Design review of a minibinder against a HEAT repeat protein

The target is a HEAT repeat domain-containing protein from Gammaproteobacteria.

Target sequence: MDGGTPLRGFNQILDRSSAKALLDIATDSGGDDDIRIEAVKILGLYHGEYDDAFIKEALVQIINHDAIEDDSLIVNCINTLALLTVNEKEIAFALSIIQGDAYILFKHAAFSLICQNKQHPAALEALEVLLKDSDFGRHAKRELT

Starting binder sequence: MSKESKKERRKRKTKIIKRMFEELKTADNVEERLEKFAKELKELGFSTDEIAAVLKVMARDAQ

Predicted starting complex, target first:
Amino acid sequence: MDGGTPLRGFNQILDRSSAKALLDIATDSGGDDDIRIEAVKILGLYHGEYDDAFIKEALVQIINHDAIEDDSLIVNCINTLALLTVNEKEIAFALSIIQGDAYILFKHAAFSLICQNKQHPAALEALEVLLKDSDFGRHAKRELT
Amino acid sequence: MSKESKKERRKRKTKIIKRMFEELKTADNVEERLEKFAKELKELGFSTDEIAAVLKVMARDAQ
Repeated sequence: MDGGTPLRGFNQILDRSSAKALLDIATDSGGDDDIRIEAVKILGLYHGEYDDAFIKEALVQIINHDAIEDDSLIVNCINTLALLTVNEKEIAFALSIIQGDAYILFKHAAFSLICQNKQHPAALEALEVLLKDSDFGRHAKRELT
Repeated sequence: MSKESKKERRKRKTKIIKRMFEELKTADNVEERLEKFAKELKELGFSTDEIAAVLKVMARDAQ
């Protein structure tokens, strides 16, 4: 049963082993940040229909290493996290970024994650909390109305 | 390499970006003001990717 699929061409959906290879690139702190960023983007645009917990966990680790990681890489990790399977945990994580002292561009990426996932009740609850936020209150009101 | 160095830089950049958001609220010509901001951000050492991200968010906010 070797493949059974065409031997040529790139699929627009990644299998698990390809996702793991891209994640190895993204998590290599010694790698070129531009190459790492590209791997992170691909993981969000083409990930397959499998349990993506290992991807989400790795992205969160990069974001939490903000003392050493590149700003653009962190933004792209948050953006990609928004495109994966977002549950209550990811929404709480995004809210914690906004409510902390993070770089404002990280906060905007985290806010976008919440807005992209309004089908989840936790995202609506997070937007309610943000109504009083000086930077995001007006935007949260717009998203809730 | 100092952890505070990245944190201090981000705090400084955050203050600059927030000031620009406030100025945008009263701009007569949003497009012209965003072009001015782009030049200022470049002179202040923001990366091309950072400038693009800032301008994208500001353009959405001005709608």

All structures and binding effects described here are computed predictions, not measurements.

If the first candidate's substitutions, lysine 6 to arginine, lysine 11 to proline and aspartate 61 to serine, are applied to the starting binder, predicted binding drops sharply. Originally Lys6 rests against the target's Ala67 and Ile68, and Asp61 hydrogen bonds to its His139. The candidate cannot be placed reliably. Proline may disrupt the first helix, but its effect is not isolated. The starting binder remains the template, the best design so far.

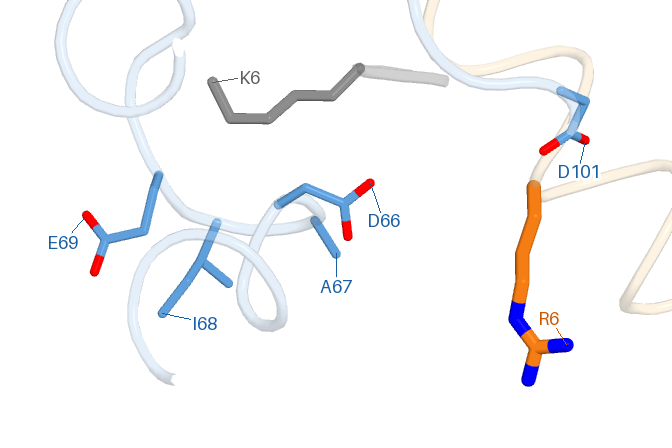
Lysine 6 to arginine, overlaid on the template's pose near target Ala67 and Ile68, with the old side chain gray, the new orange and target residues blue. In every panel, a dashed line is a polar contact in that particular model; the description keeps to bonds found in a majority of the models.

Change isoleucine 17 to glutamine and aspartate 61 to asparagine, and the binder is expected to end up far weaker. No dependable complex emerges. In the template, Ile17 lies against the target's Ile104 and Leu105, a hydrophobic patch that probably suits a polar amide poorly, though Asn61 may also contribute.

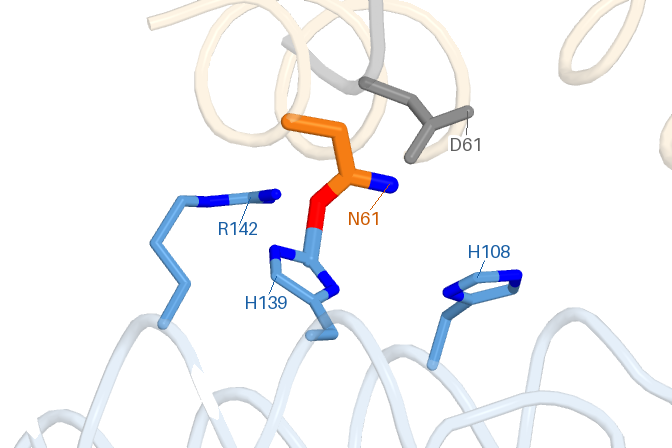
Aspartate 61 to asparagine, beside target His108, His139 and Arg142.

Against the template, lysine 3 to isoleucine, lysine 18 to glutamate and lysine 25 to glutamate give worse predicted binding. Lys18 forms a salt bridge with target Asp135, whereas Glu18 meets target Ile104 and puts negative charge beside that aspartate. This repulsion plausibly outweighs removing Lys25's positive charge from near target Arg138. Position 3 makes no lasting contact either way.

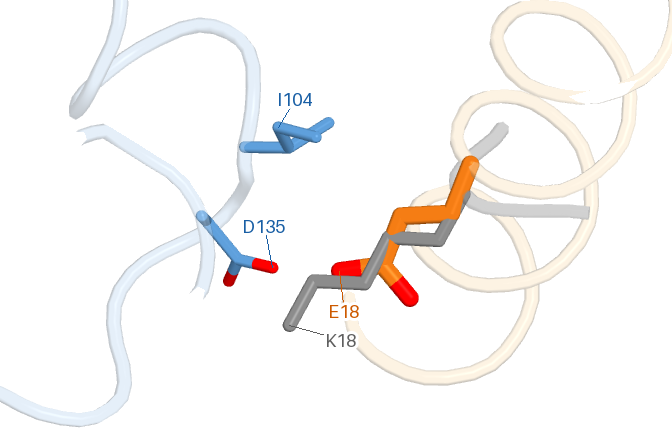
Lysine 18 to glutamate, with target Ile104 and Asp135.

Applied together, arginine 9 to histidine and aspartate 61 to glutamate are predicted to benefit binding. Glu61 keeps the hydrogen bond to target His139, rests against that residue and adds a salt bridge to target Arg138, presumably through its longer reach. His9 gives up Arg9's salt bridge to target Asp71, but the binder's Lys13 takes it over. The binder's Lys18 also gains contact with target Ile104, and its Ser47 a hydrogen bond to target Ser72. Either substitution could be responsible, and both enter the template.

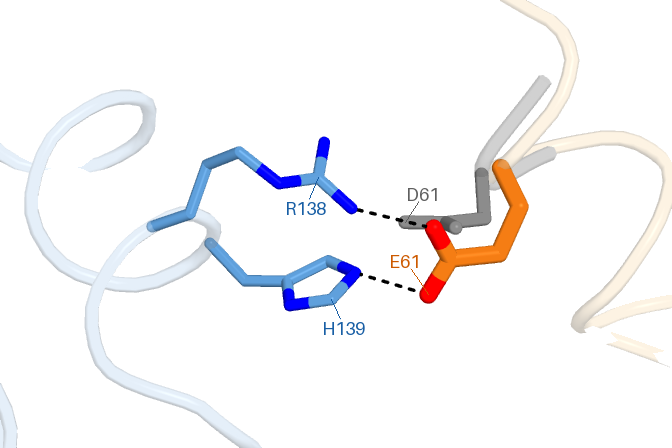
Aspartate 61 to glutamate, with target Arg138 and His139.

Introducing phenylalanine 37 to asparagine and valine 57 to isoleucine leaves the binder's computed affinity about the same. Its position 37 has no stable target contact before or after, and Ile57 meets target His108 just as Val57 does. Neither substitution is kept.

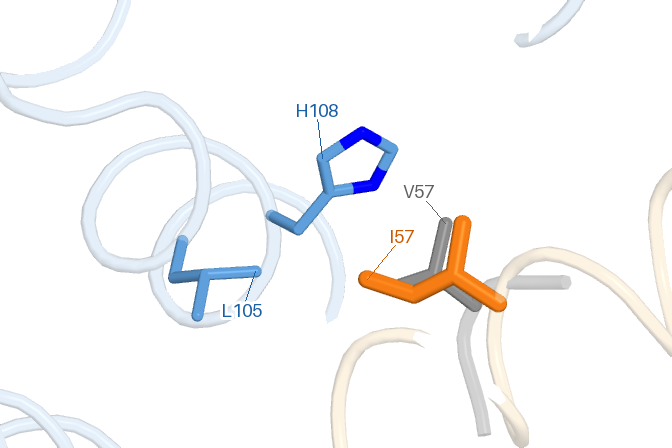
Valine 57 to isoleucine, near target Leu105 and His108.

For the candidate with serine 47 to alanine and glutamate 50 to glycine, the modelled interface binds far worse. Ser47's hydrogen bond to target Ser72 disappears, as do Glu50's hydrogen bond to target Tyr103 and most of its contact with target Leu105. The binder's Asp49 also loses its links to the target's Lys41 and Asn76, and binder Arg10 its salt bridge to target Asp66. Glycine may additionally loosen the third helix.

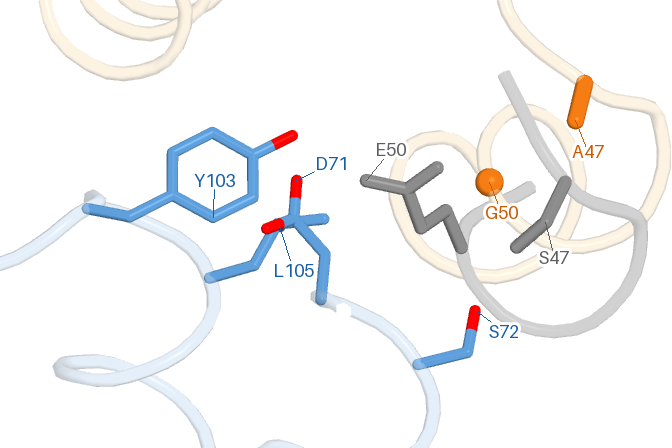
Serine 47 to alanine and glutamate 50 to glycine, with target Ser72, Tyr103 and Leu105.

If lysine 6 to arginine, aspartate 49 to glutamate and glutamate 50 to leucine are applied, predicted binding falls steeply. Arg6 forms a salt bridge with target Asp71, while the binder's Lys13 loses its own. Glu49 retains target Lys41 but not Asn76. Leu50 contacts the target's Asp71, Ser72, Val75 and Leu105, yet cannot hydrogen bond to its Tyr103. The added contacts apparently fail to replace these polar links.

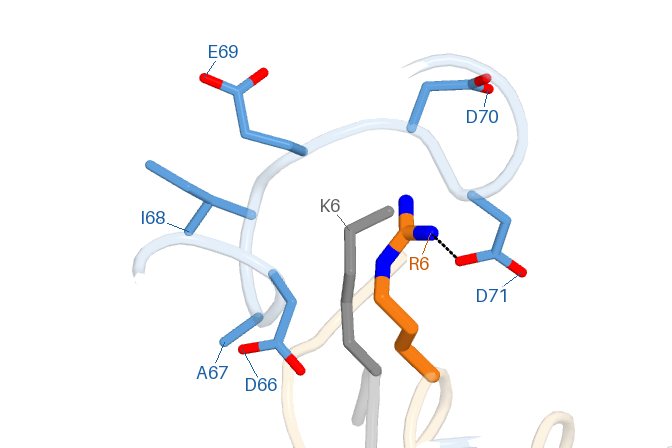
Lysine 6 to arginine, along target residues Asp66 through Asp71.

Change lysine 7 to glutamate and glutamate 61 to alanine, and the binder ends up much weaker in the prediction. Its placement becomes uncertain. In the template, Lys7 pairs with target Asp101 and Glu61 with target Arg138, so reversing one charge and deleting the other probably weakens separate anchors at once.

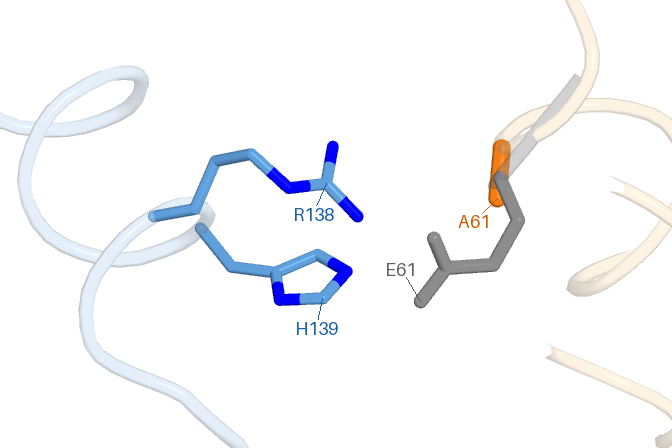
Glutamate 61 to alanine, overlaid on the template's pose beside target Arg138 and His139.

Compared with the template, serine 2 to alanine with phenylalanine 21 to tyrosine is computed to bind worse. Position 2 has no persistent contact. Tyr21 keeps phenylalanine's contact with target His108 and adds a hydrogen bond to it, but the binder's Lys18 and Ala53 lose the target's Ile104 and Leu105, respectively. The new bond may come at the expense of hydrophobic fit.

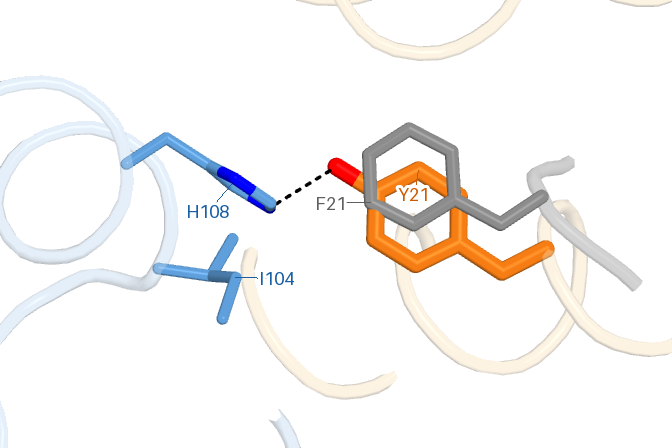
Phenylalanine 21 to tyrosine, with target Ile104 and His108.

Applied to the template, lysine 13 to alanine and glutamate 61 to leucine are predicted to be highly detrimental. Ala13 still meets target Tyr103 but cannot pair with target Asp71. Leu61 lies against the target's His139 and Arg142, with a backbone hydrogen bond to the latter, but forfeits the salt bridge to its Arg138. The lost charge pairs are a likely cause.

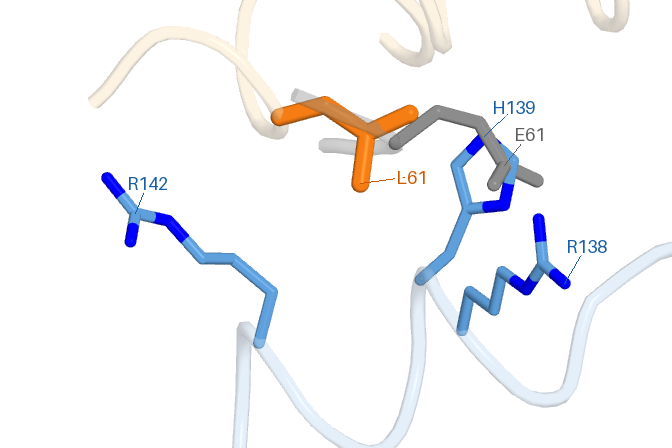
Glutamate 61 to leucine near target Arg138, His139 and Arg142, with the template overlaid on the candidate's pose.

Introducing phenylalanine 21 to isoleucine, valine 54 to alanine and arginine 60 to methionine increases predicted affinity. Met60 settles against target His139, where Arg60 has no regular partner, and the binder's Glu61 gains a backbone hydrogen bond to target Arg138. Ile21 gives up target His108, and Ala54 only grazes target Leu105. The smaller side chains may let the third helix seat better, although no substitution can be credited alone. This candidate becomes the template.

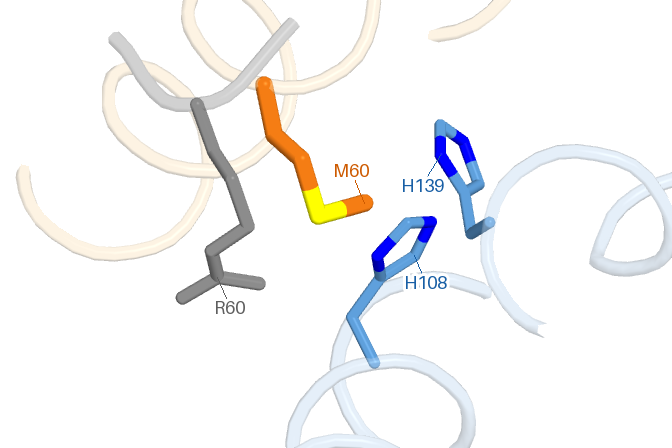
Arginine 60 to methionine, with target His108 and His139.

For lysine 13 to glycine, lysine 18 to glutamate and glutamate 32 to alanine, the interface is expected to bind worse. The lysines' salt bridges to the target's Asp71 and Asp135 vanish, along with binder Thr14's hydrogen bond to the backbone of target Ile104. New contacts from the third helix seem not to compensate. Position 32 does not engage the target.

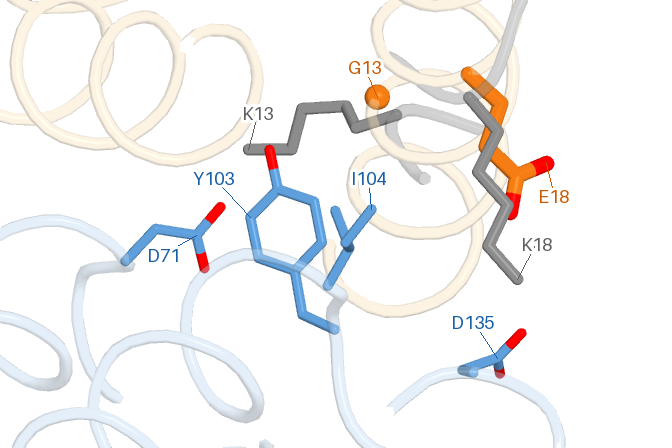
Lysine 13 to glycine and lysine 18 to glutamate, with target Asp71, Tyr103, Ile104 and Asp135.

If lysine 11 to serine, isoleucine 17 to methionine and lysine 18 to arginine are applied, computed binding goes down greatly. Ser11 loses only a glancing contact, and Met17 keeps the target's Ile104 and Leu105 while adding its Tyr103. Arg18 still pairs with target Asp135 but leaves Ile104, and the binder's Ala53 leaves Leu105. These modest shifts do not explain so large a loss.

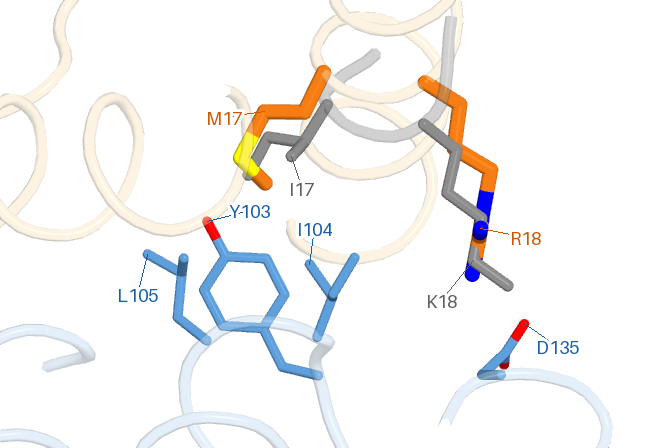
Isoleucine 17 to methionine and lysine 18 to arginine, with target Tyr103, Ile104, Leu105 and Asp135.

Change serine 5 to threonine and lysine 36 to isoleucine, and the candidate is predicted to bind much like the template. Neither position holds a target contact before or after, which fits the result. The template is unchanged.

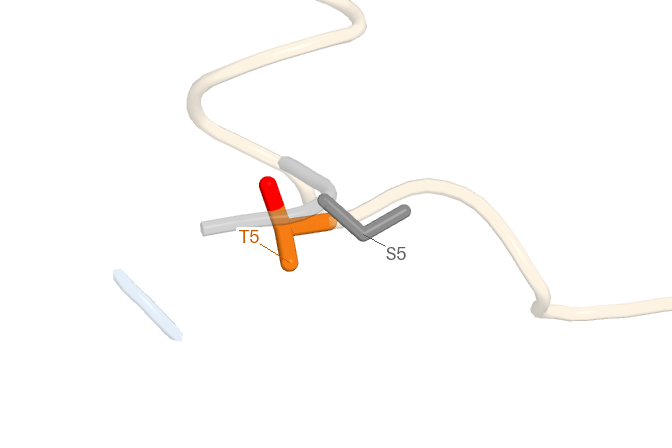
Serine 5 to threonine, with no target residue near enough to draw.

Set against the template, glutamate 50 to glutamine with glutamate 61 to aspartate gives far worse modelled binding. Gln50 removes a negative charge near target Asp71 but loses the hydrogen bond to target Tyr103, and the binder's Asp49 releases the target's Lys41 and Asn76. Asp61 keeps its hydrogen bonds but seems too short for the salt bridge to target Arg138. Even conservative substitutions can upset polar geometry.

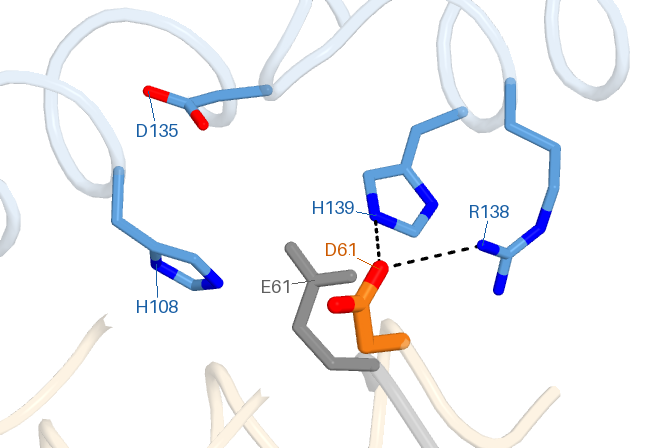
Glutamate 61 to aspartate, with target His108, Asp135, Arg138 and His139.

Applied together, lysine 3 to glycine, lysine 13 to glycine and valine 57 to isoleucine are predicted to harm binding. Gly3 loses target Ala67, and Gly13 loses the salt bridge to target Asp71 and most contact with target Tyr103. Ile57 keeps target His108 and adds Leu105. Since Ile57 also appears in an earlier neutral candidate, the glycines, which tend to destabilize helices, are the likelier cause.

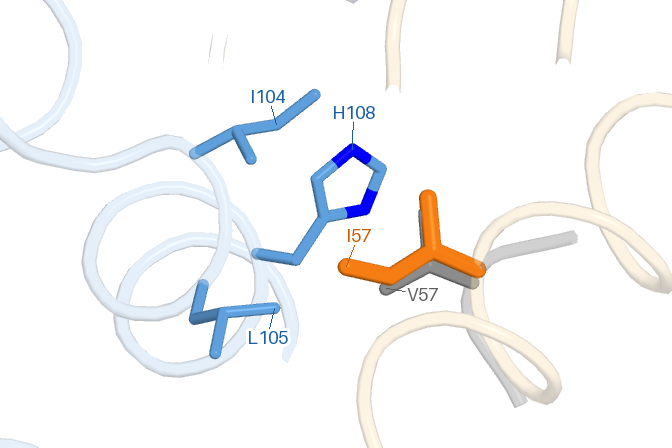
Valine 57 to isoleucine, with target Ile104, Leu105 and His108.

Introducing arginine 10 to methionine, lysine 13 to phenylalanine and alanine 54 to serine greatly decreases predicted affinity, leaving no trustworthy bound arrangement. In the template, Arg10 forms salt bridges with the target's Asp66 and Asp71 and hydrogen bonds to its backbone at Asp66 and Glu69. Binder Lys13 also pairs with Asp71, while Ala54 only brushes target Leu105. Nonpolar replacements at 10 and 13 probably leave this acidic patch unsatisfied.

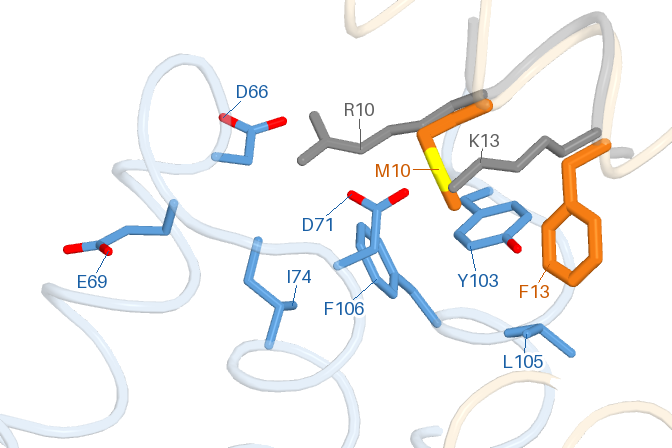
Arginine 10 to methionine and lysine 13 to phenylalanine, overlaid on the template's pose near target Asp66, Glu69, Asp71 and Tyr103.

For arginine 10 to glutamate, lysine 11 to arginine and glutamate 50 to alanine, the computed interface binds far worse. Glu10 faces the target's Asp66 and Asp71 with like charge, Ala50 cannot hydrogen bond to target Tyr103, and Arg11 finds no stable partner. The binder's Lys6 takes over some of Arg10's bonds, apparently without making up the loss.

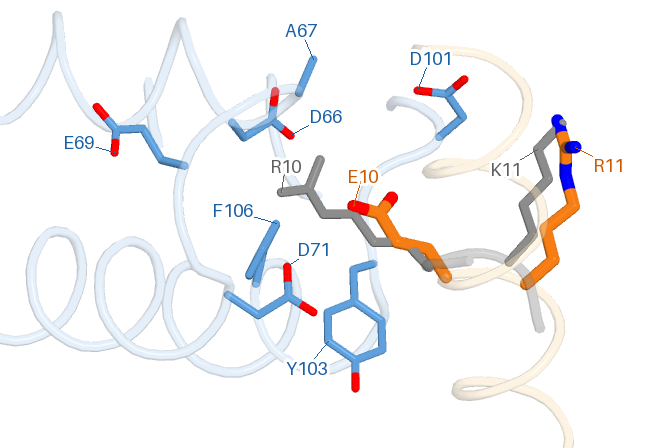
Arginine 10 to glutamate and lysine 11 to arginine, with target Asp66, Asp71, Asp101 and Tyr103.

The best design overall is the eleventh candidate, which carries His9, Ile21, Ala54, Met60 and Glu61. It is predicted to bind far better than the starting binder, with a confidently modelled interface.

Final binder sequence: MSKESKKEHRKRKTKIIKRMIEELKTADNVEERLEKFAKELKELGFSTDEIAAALKVMAMEAQ

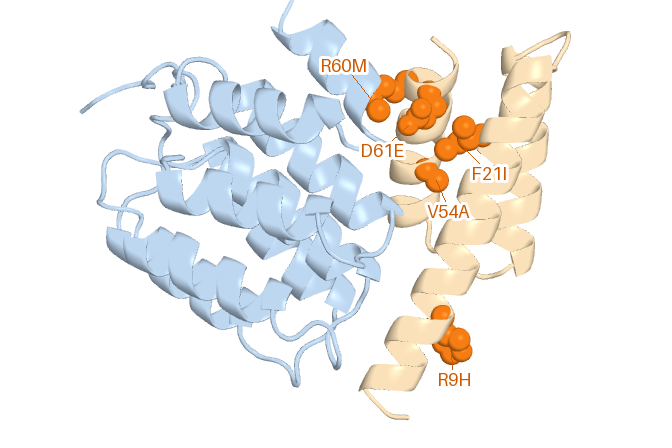
The final complex, with the target pale blue, the binder pale orange and side chains that differ from the start as orange spheres.

The predictions favor a binder whose first helix presents positive charge to the target's acidic residues: Arg10 to Asp66 and Asp71, Lys13 to Asp71, Lys7 to Asp101 and Lys18 to Asp135. The binder's Thr14, Ile17 and Ala53 cover the target's hydrophobic Ile104 and Leu105, with Thr14 also bonding to the backbone. Binder Ser47, Asp49 and Glu50 supply polar links to the target's Ser72, Lys41, Asn76 and Tyr103, and every candidate replacing Glu50 fares far worse despite its nearness to target Asp71.

Near the binder's end, the predictions favor glutamate at 61, long enough to pair with target Arg138, and methionine at 60 against target His139, in combination with smaller hydrophobic residues at 21 and 54. Binder positions 5, 36, 37 and 57 appear to tolerate the substitutions tried. The predictions argue against removing or reversing paired charges, placing proline or glycine in the contacting helices, and trading established hydrogen bonds for nonpolar contact. Because every candidate combines substitutions, each preference for a single position remains an inference.